Biochemist: A tyrosine stands out at this site, on a strand rich in aspartates. It belongs to our target, the phage-like element PBSX protein XkdM from Desulfosporosinus, and faces a helical minibinder of 89 residues.

The target sequence is MANTLTVNGTALPEPQKITNNLYMIGDSKRNAAGTMNLQYIANKRKYNIQWGTMSASQLTTVISQLKSSTPQFSLTVLDPGLAGGSYTGTFYAGDLAYDDVKIDSFGNVVFNNIKIDLIEC

The starting binder is SDEMEKLLDEMSDILDKIIRELGGFISDKQIKQATRALDAMRDAASRARESGSPEAIAKVIESMKALIVILRDLYDDAQRKKEEEEESS

Structure prediction before any mutation:
């Protein structure tokens, strides 16, 4: 079974949802004739990751993988829209977001609707 | 004194620093979420103390340590935004 997200060779918990945002880094200006001139630099990716619910220990593990003192990491994402089925690149993590922290009936702390962006360098 | 109280104090201190020093660089929603998480942890600590169960106490301590990691990450993110604004001025 292949893991959807792998950071520095180690799997993250399986996400509930991933959104892929591919965007072009470039410079565009109109010349005196009104024609758009585009200078292409690179295509870059941003993955919006959502996990439904995480335990405290799962979330601590995710943070330690994504927000260490070396902020950049190697990310491999399974992406069936690509010819090779996956994409690997150098990424950093954006801000952590969650909707709620609750104590369930068993005394476990759970974090709901965990979101983070992984942004290509 | 006891480890749960020390961890609650640490969580409270981190959140107070965020609000006091970095309030312009985090949203009101983030502040409310962090405040509710700390309140939930205080409630869990009270219930674990009343139970006297070593297992319940250990679970709460583990969760407090995780919340401290999350609060420190929030602090670091807000600090980074503050430094970025200062560099662009």
């Amino acid at each position: 079974m292949a893991n959807t997200l792998t950071v520095n060779g180690t799997a993250l918990p399986e996400p509930q949802k991933i959104t892929n945002n591919l965007y072009m880094i470039g410079d565009s200006k109109r010349n005196a004739a009104g024609t758009m001139n585009l200078q292409y630099i690179a295509n870059k990716r941003k993955y919006n990751i959502q996990w439904g619910t995480m335990s405290a220990s799962q979330l601590t593990t995710v943070i330690s993988q994504l927000k260490s003192s070396t902020p950049q990491f190697s990310l491999t994402v399974l992406d069936p829209g690509l010819a090779g089925g996956s994409y690997t690149g150098t990424f950093y993590a954006g801000d952590l977001a969650y909707d709620d922290v609750k104590i369930d009936s068993f005394g476990n702390v759970v974090f709901n609707n965990i979101k983070i962006d992984l942004i290509e360098c | 004194s006891d480890e749960m109280e020390k961890l609650l104090d640490e969580m409270s201190d981190i959140l107070d620093k965020i609000i006091r020093e970095l309030g312009g660089f985090i949203s009101d929603k983030q502040i409310k979420q962090a405040t509710r998480a700390l309140d939930a942890m205080r409630d869990a600590a009270s219930r674990a103390r009343e139970s006297g169960s070593p297992e319940a106490i250990a679970k709460v301590i583990e969760s407090m340590k995780a919340l401290i990691v999350i609060l420190r990450d929030l602090y670091d993110d807000a600090q980074r935004k503050k430094e970025e604004e200062e560099e662009s001025s």

Structural biologist: The structures here are models, so every effect on binding is a prediction, not a measurement. The binder's second helix lies along the target strand carrying Tyr98, while its third reaches a target helix and nearby loops. Each step changes the best binder so far, which we call the template.

Biochemist: What does Ala66Ser do? That third-helix alanine rests against target Ala56.

Structural biologist: Predicted binding is essentially unchanged, and the template stays. Serine keeps the same contact, and its hydroxyl finds no apparent partner.

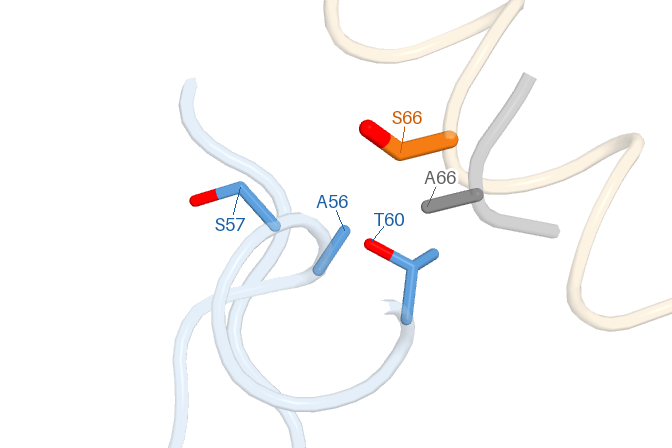
Ala66Ser near target Ala56, Ser57 and Thr60, with the old side chain gray, the new one orange and target residues blue. In every panel, a dashed line is a polar contact in that particular model; the text follows the consensus of the predictions, so the two can differ.

Biochemist: And Gln33Leu, on the second helix? The glutamine lies against target Tyr98 and hydrogen-bonds to the backbone there and at Asp99.

Structural biologist: Predicted binding is much stronger, and this becomes the template. Leucine gives up those hydrogen bonds but nestles against target Tyr98, Asp100 and Val101. Binder Lys29 now bonds to the Asp99 backbone, and binder Arg36 forms a salt bridge with Asp100. Nonpolar packing probably suits this spot, with neighbours supplying the polar contacts.

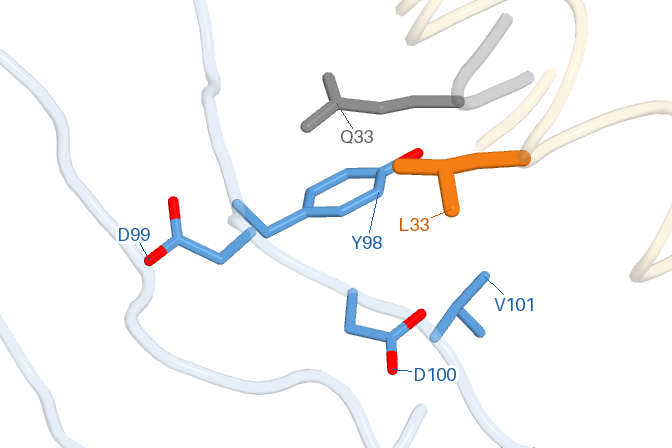
Gln33Leu beside target Tyr98, Asp99, Asp100 and Val101.

Biochemist: What about Lys29Arg, Ser63Asn and Asp77Gln together? Lys29 has a backbone bond and a salt bridge with target Asp99, and Ser63 bonds to the target's Gly107 backbone. Asp77 pairs with target Lys67, bonds to the Leu96 backbone and sits against the like-charged Asp95.

Structural biologist: That design ranks far lower. Arginine keeps only the backbone bond, asparagine merely grazes the target, and glutamine loses the Lys67 pairing. Binder Arg36 also loses its salt bridge. The missing charge pairs may explain it, but no single change can be blamed.

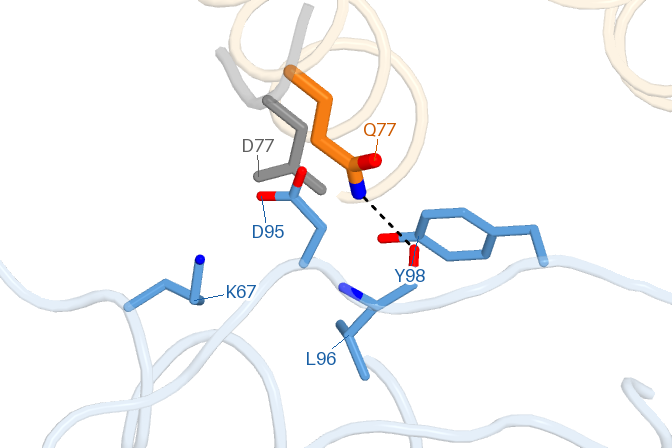
Asp77Gln with target Lys67, Asp95, Leu96 and Tyr98.

Biochemist: Suppose the only change is Ser63Leu, at the serine that bonds to target Gly107.

Structural biologist: Predicted binding is much weaker. Leucine touches Gly107 but cannot hydrogen-bond to it, and binder Met41 loses contact with target Ile103. The exposed backbone of this turn seems to need a polar partner.

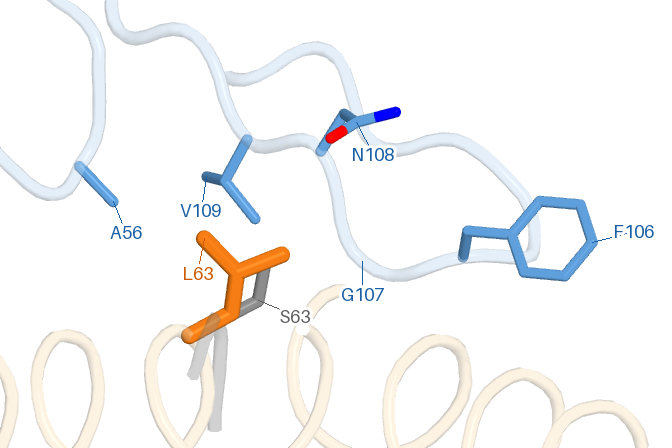
Ser63Leu near target Phe106, Gly107, Asn108 and Val109.

Biochemist: Take Lys29Tyr, Leu33Asp and Ala40Met. These second-helix residues meet target Asp99, the patch around Tyr98, and Ile103, respectively.

Structural biologist: The variant ranks far lower, and its placement is too uncertain to read contacts from. Removing a positive charge and adding a negative one beside target Asp99 and Asp100 could cause repulsion, though the methionine may also contribute.

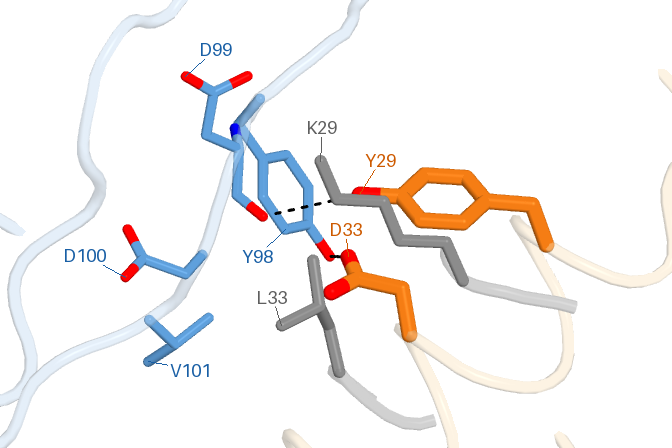
Leu33Asp and Lys29Tyr along target Tyr98, Asp99, Asp100 and Val101.

Biochemist: How do Ala66Lys, Asp73Ala and Asp77Ser fare? Ala66 touches target Ala56, both aspartates pair with target Lys67, and Asp73 also leans on target Ile63.

Structural biologist: Predicted binding is far weaker, with no reliable arrangement of the complex. Target Lys67 is deprived of both acidic partners, a plausible cause, and a long lysine may also fit poorly against Ala56.

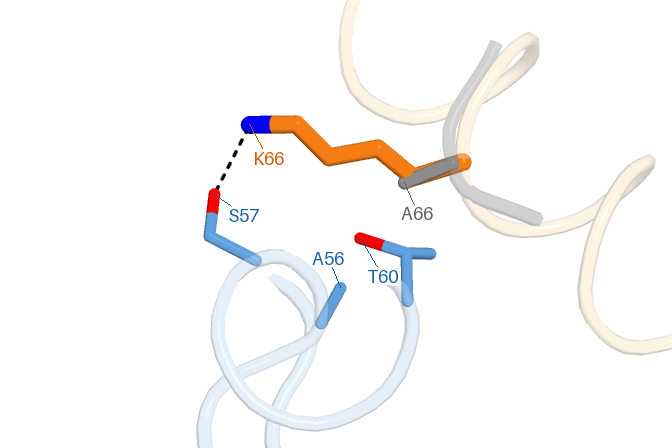
Ala66Lys facing target Ala56, Ser57 and Thr60.

Biochemist: Now Ile19Thr, Lys59His and Lys81Arg. Ile19, on the first helix, has no lasting target contact. Lys59 touches and hydrogen-bonds to target Asn108, and Lys81 pairs with target Asp95.

Structural biologist: This ranks higher, and all three changes enter the template. Histidine keeps the Asn108 bond, arginine keeps the salt bridge, and threonine stays off the target. Binder Leu74 now reaches target Tyr98, while binder Lys29 and Leu33 lose some packing. Arginine's broad charged tip may suit Asp95, but the contacts don't reveal which change helps.

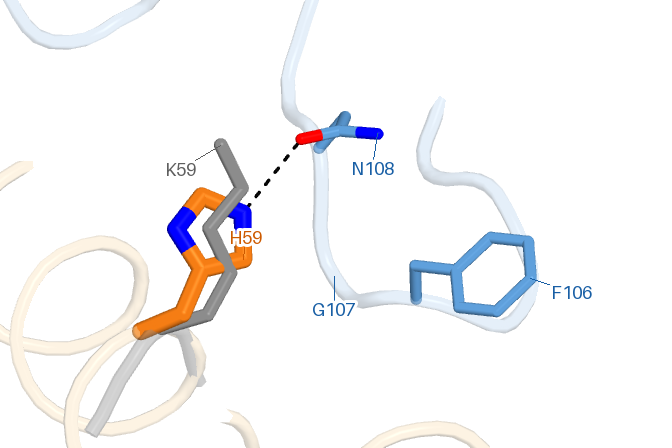
Lys59His beside target Phe106, Gly107 and Asn108.

Biochemist: What of Ser12Val, Leu15Gln and Glu50Arg? None of those residues steadily touches the target.

Structural biologist: The design ranks about level, so the template is kept. The replacements also stay off the target, which probably explains it, although binder Lys29 regains its packing against target Asp99.

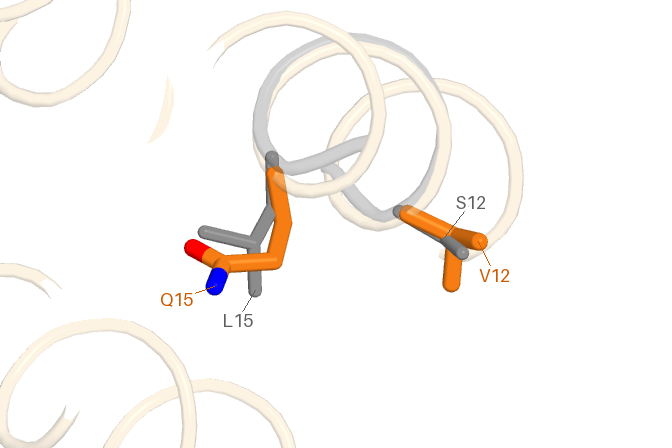
Ser12Val and Leu15Gln, with no target residue close enough to show.

Biochemist: And Asp77Gln alone? The aspartate pairs with target Lys67, but it also sits near the negative Asp95.

Structural biologist: Predicted binding is much weaker. Glutamine still touches Asp95 and bonds to the target's Leu96 backbone, but the salt bridge is gone. The third helix gains contacts with target Ile63 and Tyr98, while binder Lys29 and Gln30, on the second, lose their hydrogen bonds to the strand. I infer that attraction to Lys67 outweighs repulsion from Asp95 and helps seat the whole binder.

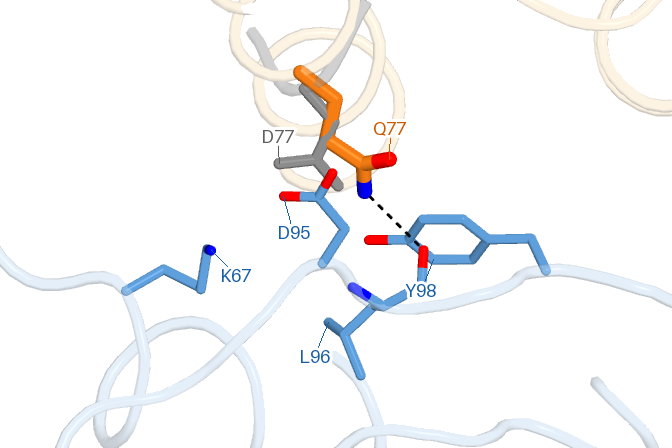
Asp77Gln among target Lys67, Asp95, Leu96 and Tyr98.

Biochemist: What if Asp77Gln comes with Ile57Glu and Ser63Gln? Besides the Lys67 partner, that alters a residue with no steady contact and the serine bonded to target Gly107.

Structural biologist: It ranks lower than the template, though the drop is smaller than with Asp77Gln alone. The salt bridge and the same strand bonds are missing, but binder Gln63 lies against target Asn108 and bonds to the Val109 backbone. That may compensate in part, though Glu57 could matter too.

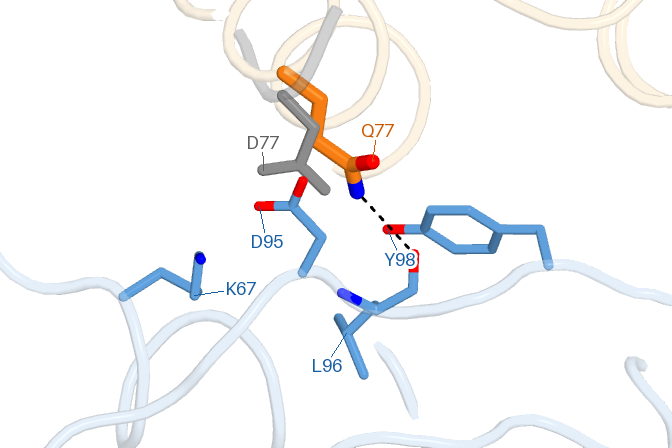
Asp77Gln near target Lys67, Asp95, Leu96 and Tyr98.

Biochemist: And Ser63Gln and Asp77Gln with Lys65Ala instead? Binder Lys65 has no regular contact with the target either.

Structural biologist: Predicted binding is weaker, again by less than with Asp77Gln alone. Binder Gln63 bonds to the backbone of target Gly107 and Val109, but the Lys67 pairing at position 77 is absent and binder Gln30 leaves target Tyr98. Both milder losses share Gln63, suggesting that a longer polar side chain can serve there, although it is never tested alone.

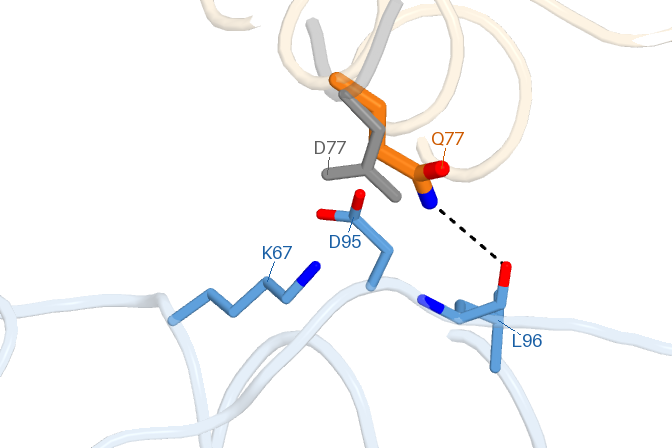
Asp77Gln beside target Lys67, Asp95 and Leu96.

Biochemist: Consider Lys29Asn, Arg80Ile and Arg81Asn. The lysine bonds to the target's Asp99 backbone, and both arginines pair with target Asp95.

Structural biologist: The result ranks lower. Binder Asn29 and Ile80 have no lasting contact, and Asn81 offers Asp95 only a hydrogen bond. These shorter, neutral side chains probably lack the reach and charge for such an acidic surface.

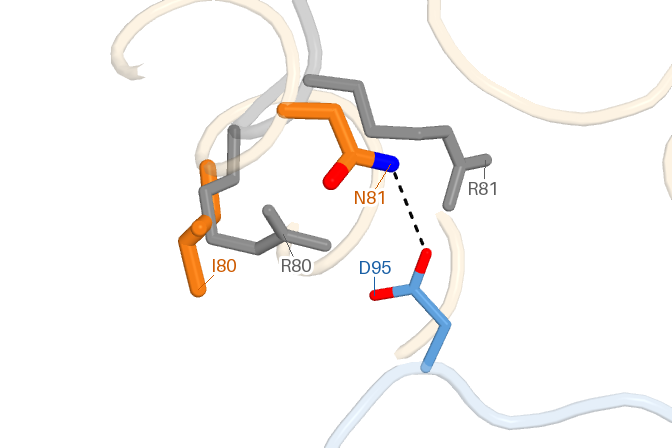
Arg81Asn and Arg80Ile near target Asp95.

Biochemist: What happens with Gln30Pro, Asp77Trp and Arg80Glu? Gln30 lies on target Tyr98, bonding to its side chain and backbone. Asp77 and Arg80 pair with target Lys67 and Asp95, respectively.

Structural biologist: Predicted binding is far weaker, and the binder finds no dependable position. Proline can disrupt a helix, tryptophan replaces a charge with bulk, and glutamate would repel Asp95. Any of these could contribute.

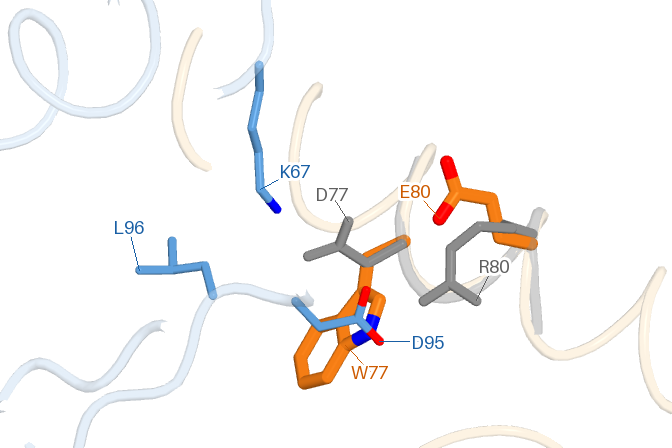
Asp77Trp and Arg80Glu, laid onto the template's pose, with target Lys67, Asp95 and Leu96.

Biochemist: How about Val69His, Ile70Phe and Asp77Lys? Val69 touches target Thr60, Ile70 fits among target Ala56, Leu59, Thr60 and Phe111, and Asp77 pairs with target Lys67.

Structural biologist: That ranks far lower, without a trustworthy model of the interface. The rings may crowd the largely nonpolar patch, and the new lysine would face another positive charge. Their effects can't be separated.

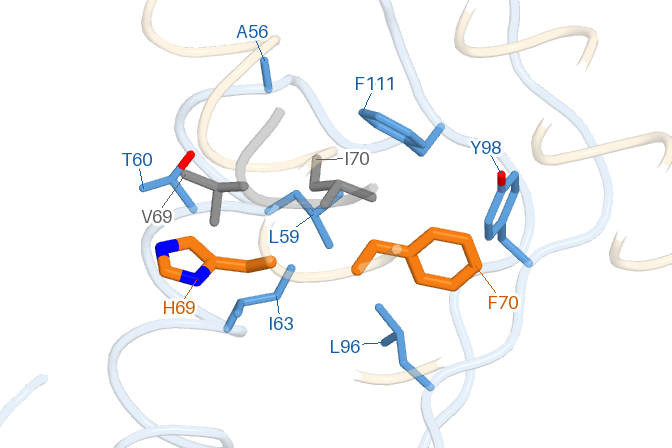
Ile70Phe and Val69His near target Ala56, Leu59, Thr60, Ile63 and Phe111.

Biochemist: Then there are Lys29Ser, Ala40Lys and Leu67Met. Lys29 bonds to the target's Asp99 backbone, Ala40 touches target Ile103, and binder Leu67 only brushes Ile103 and Phe111.

Structural biologist: Predicted binding is weaker. Methionine settles against target Val109 and Phe111, and the new lysine still touches Ile103, but serine loses the Asp99 bond. That loss, or a charge beside nonpolar Ile103, may outweigh the added packing.

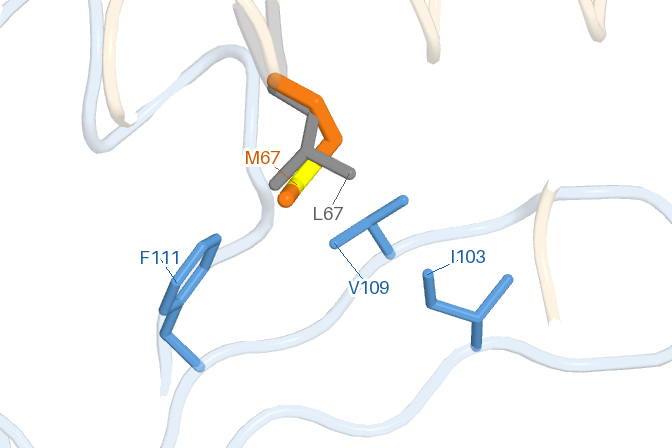
Leu67Met with target Ile103, Val109 and Phe111.

Biochemist: What about Leu33Gln, Ser53Asp and Asp73Phe? In this template Leu33 rests on target Asp100, and Ser53 is in a loop with no steady contact. Asp73 touches target Ile63 and pairs with Lys67.

Structural biologist: The design ranks much lower. Binder Gln33 touches target Tyr98 and Asp100 and bonds to the Asp99 backbone, while binder Gln30 loses its hold on Tyr98. Phenylalanine lies against target Ile63, Lys67 and Leu96 but forms no salt bridge. Both the undoing of the earlier leucine gain and the missing charge are likely costs.

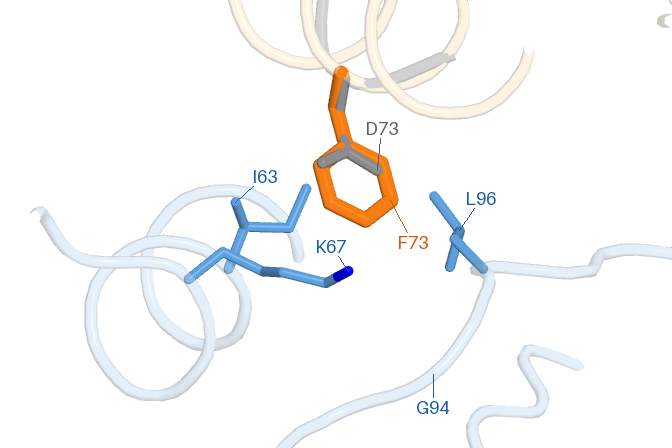
Asp73Phe near target Ile63, Lys67, Gly94 and Leu96.

Biochemist: And Asp73Leu by itself, at that same contact with target Ile63 and Lys67?

Structural biologist: Predicted binding is far weaker. Leucine keeps the packing and adds target Leu96, but the salt bridge disappears, and binder Arg47 loses touch with target Ser105. Alanine, phenylalanine and leucine all remove this charge, and the lone change suggests that extra nonpolar contact cannot replace it.

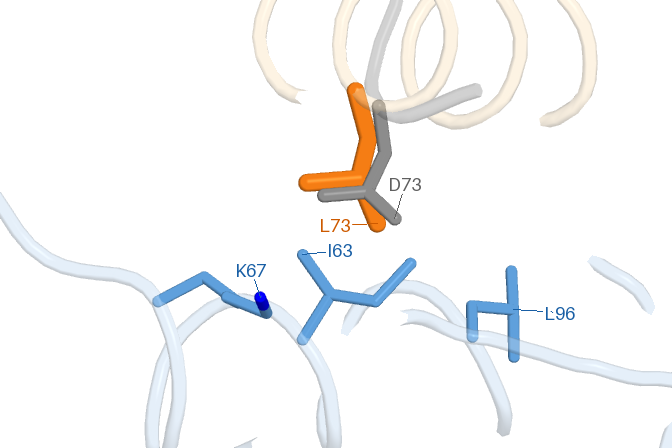
Asp73Leu beside target Ile63, Lys67 and Leu96.

Biochemist: Which design comes out best overall?

Structural biologist: The template carrying Gln33Leu, Ile19Thr, Lys59His and Lys81Arg. It ranks far higher than the start, and its interface is modelled with confidence.

Its sequence is SDEMEKLLDEMSDILDKITRELGGFISDKQIKLATRALDAMRDAASRARESGSPEAIAHVIESMKALIVILRDLYDDAQRRKEEEEESS

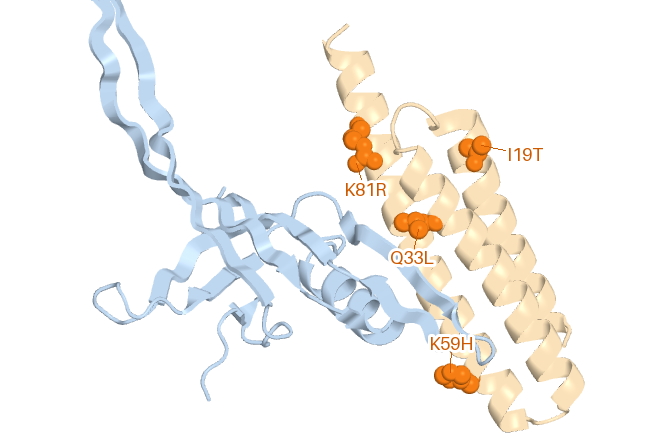
The final complex, with the target pale blue, the binder pale orange and the side chains that differ from the start as orange spheres.

Biochemist: So what does this target want from a binder?

Structural biologist: On the third helix, the predictions favor aspartates at 73 and 77 for target Lys67, and positive side chains at 80 and 81 for target Asp95. Binder Ala66, Val69 and Ile70 cover the target helix with compact nonpolar groups, with serine tolerated at 66, and Leu74 meets target Tyr98. Positions 59 and 63 suit hydrogen-bonding side chains that reach the target's Gly107 to Val109 stretch.

On the second helix, they favor leucine at 33, flanked by Lys29, Gln30 and Arg36 bonding to the acidic strand, with Ala40 and Met41 against target Ile103. They argue against neutralizing either aspartate or putting leucine at 63. Less certainly, since these changes come in groups, they also argue against adding negative charge near the target's aspartates or bulky rings at 69 and 70.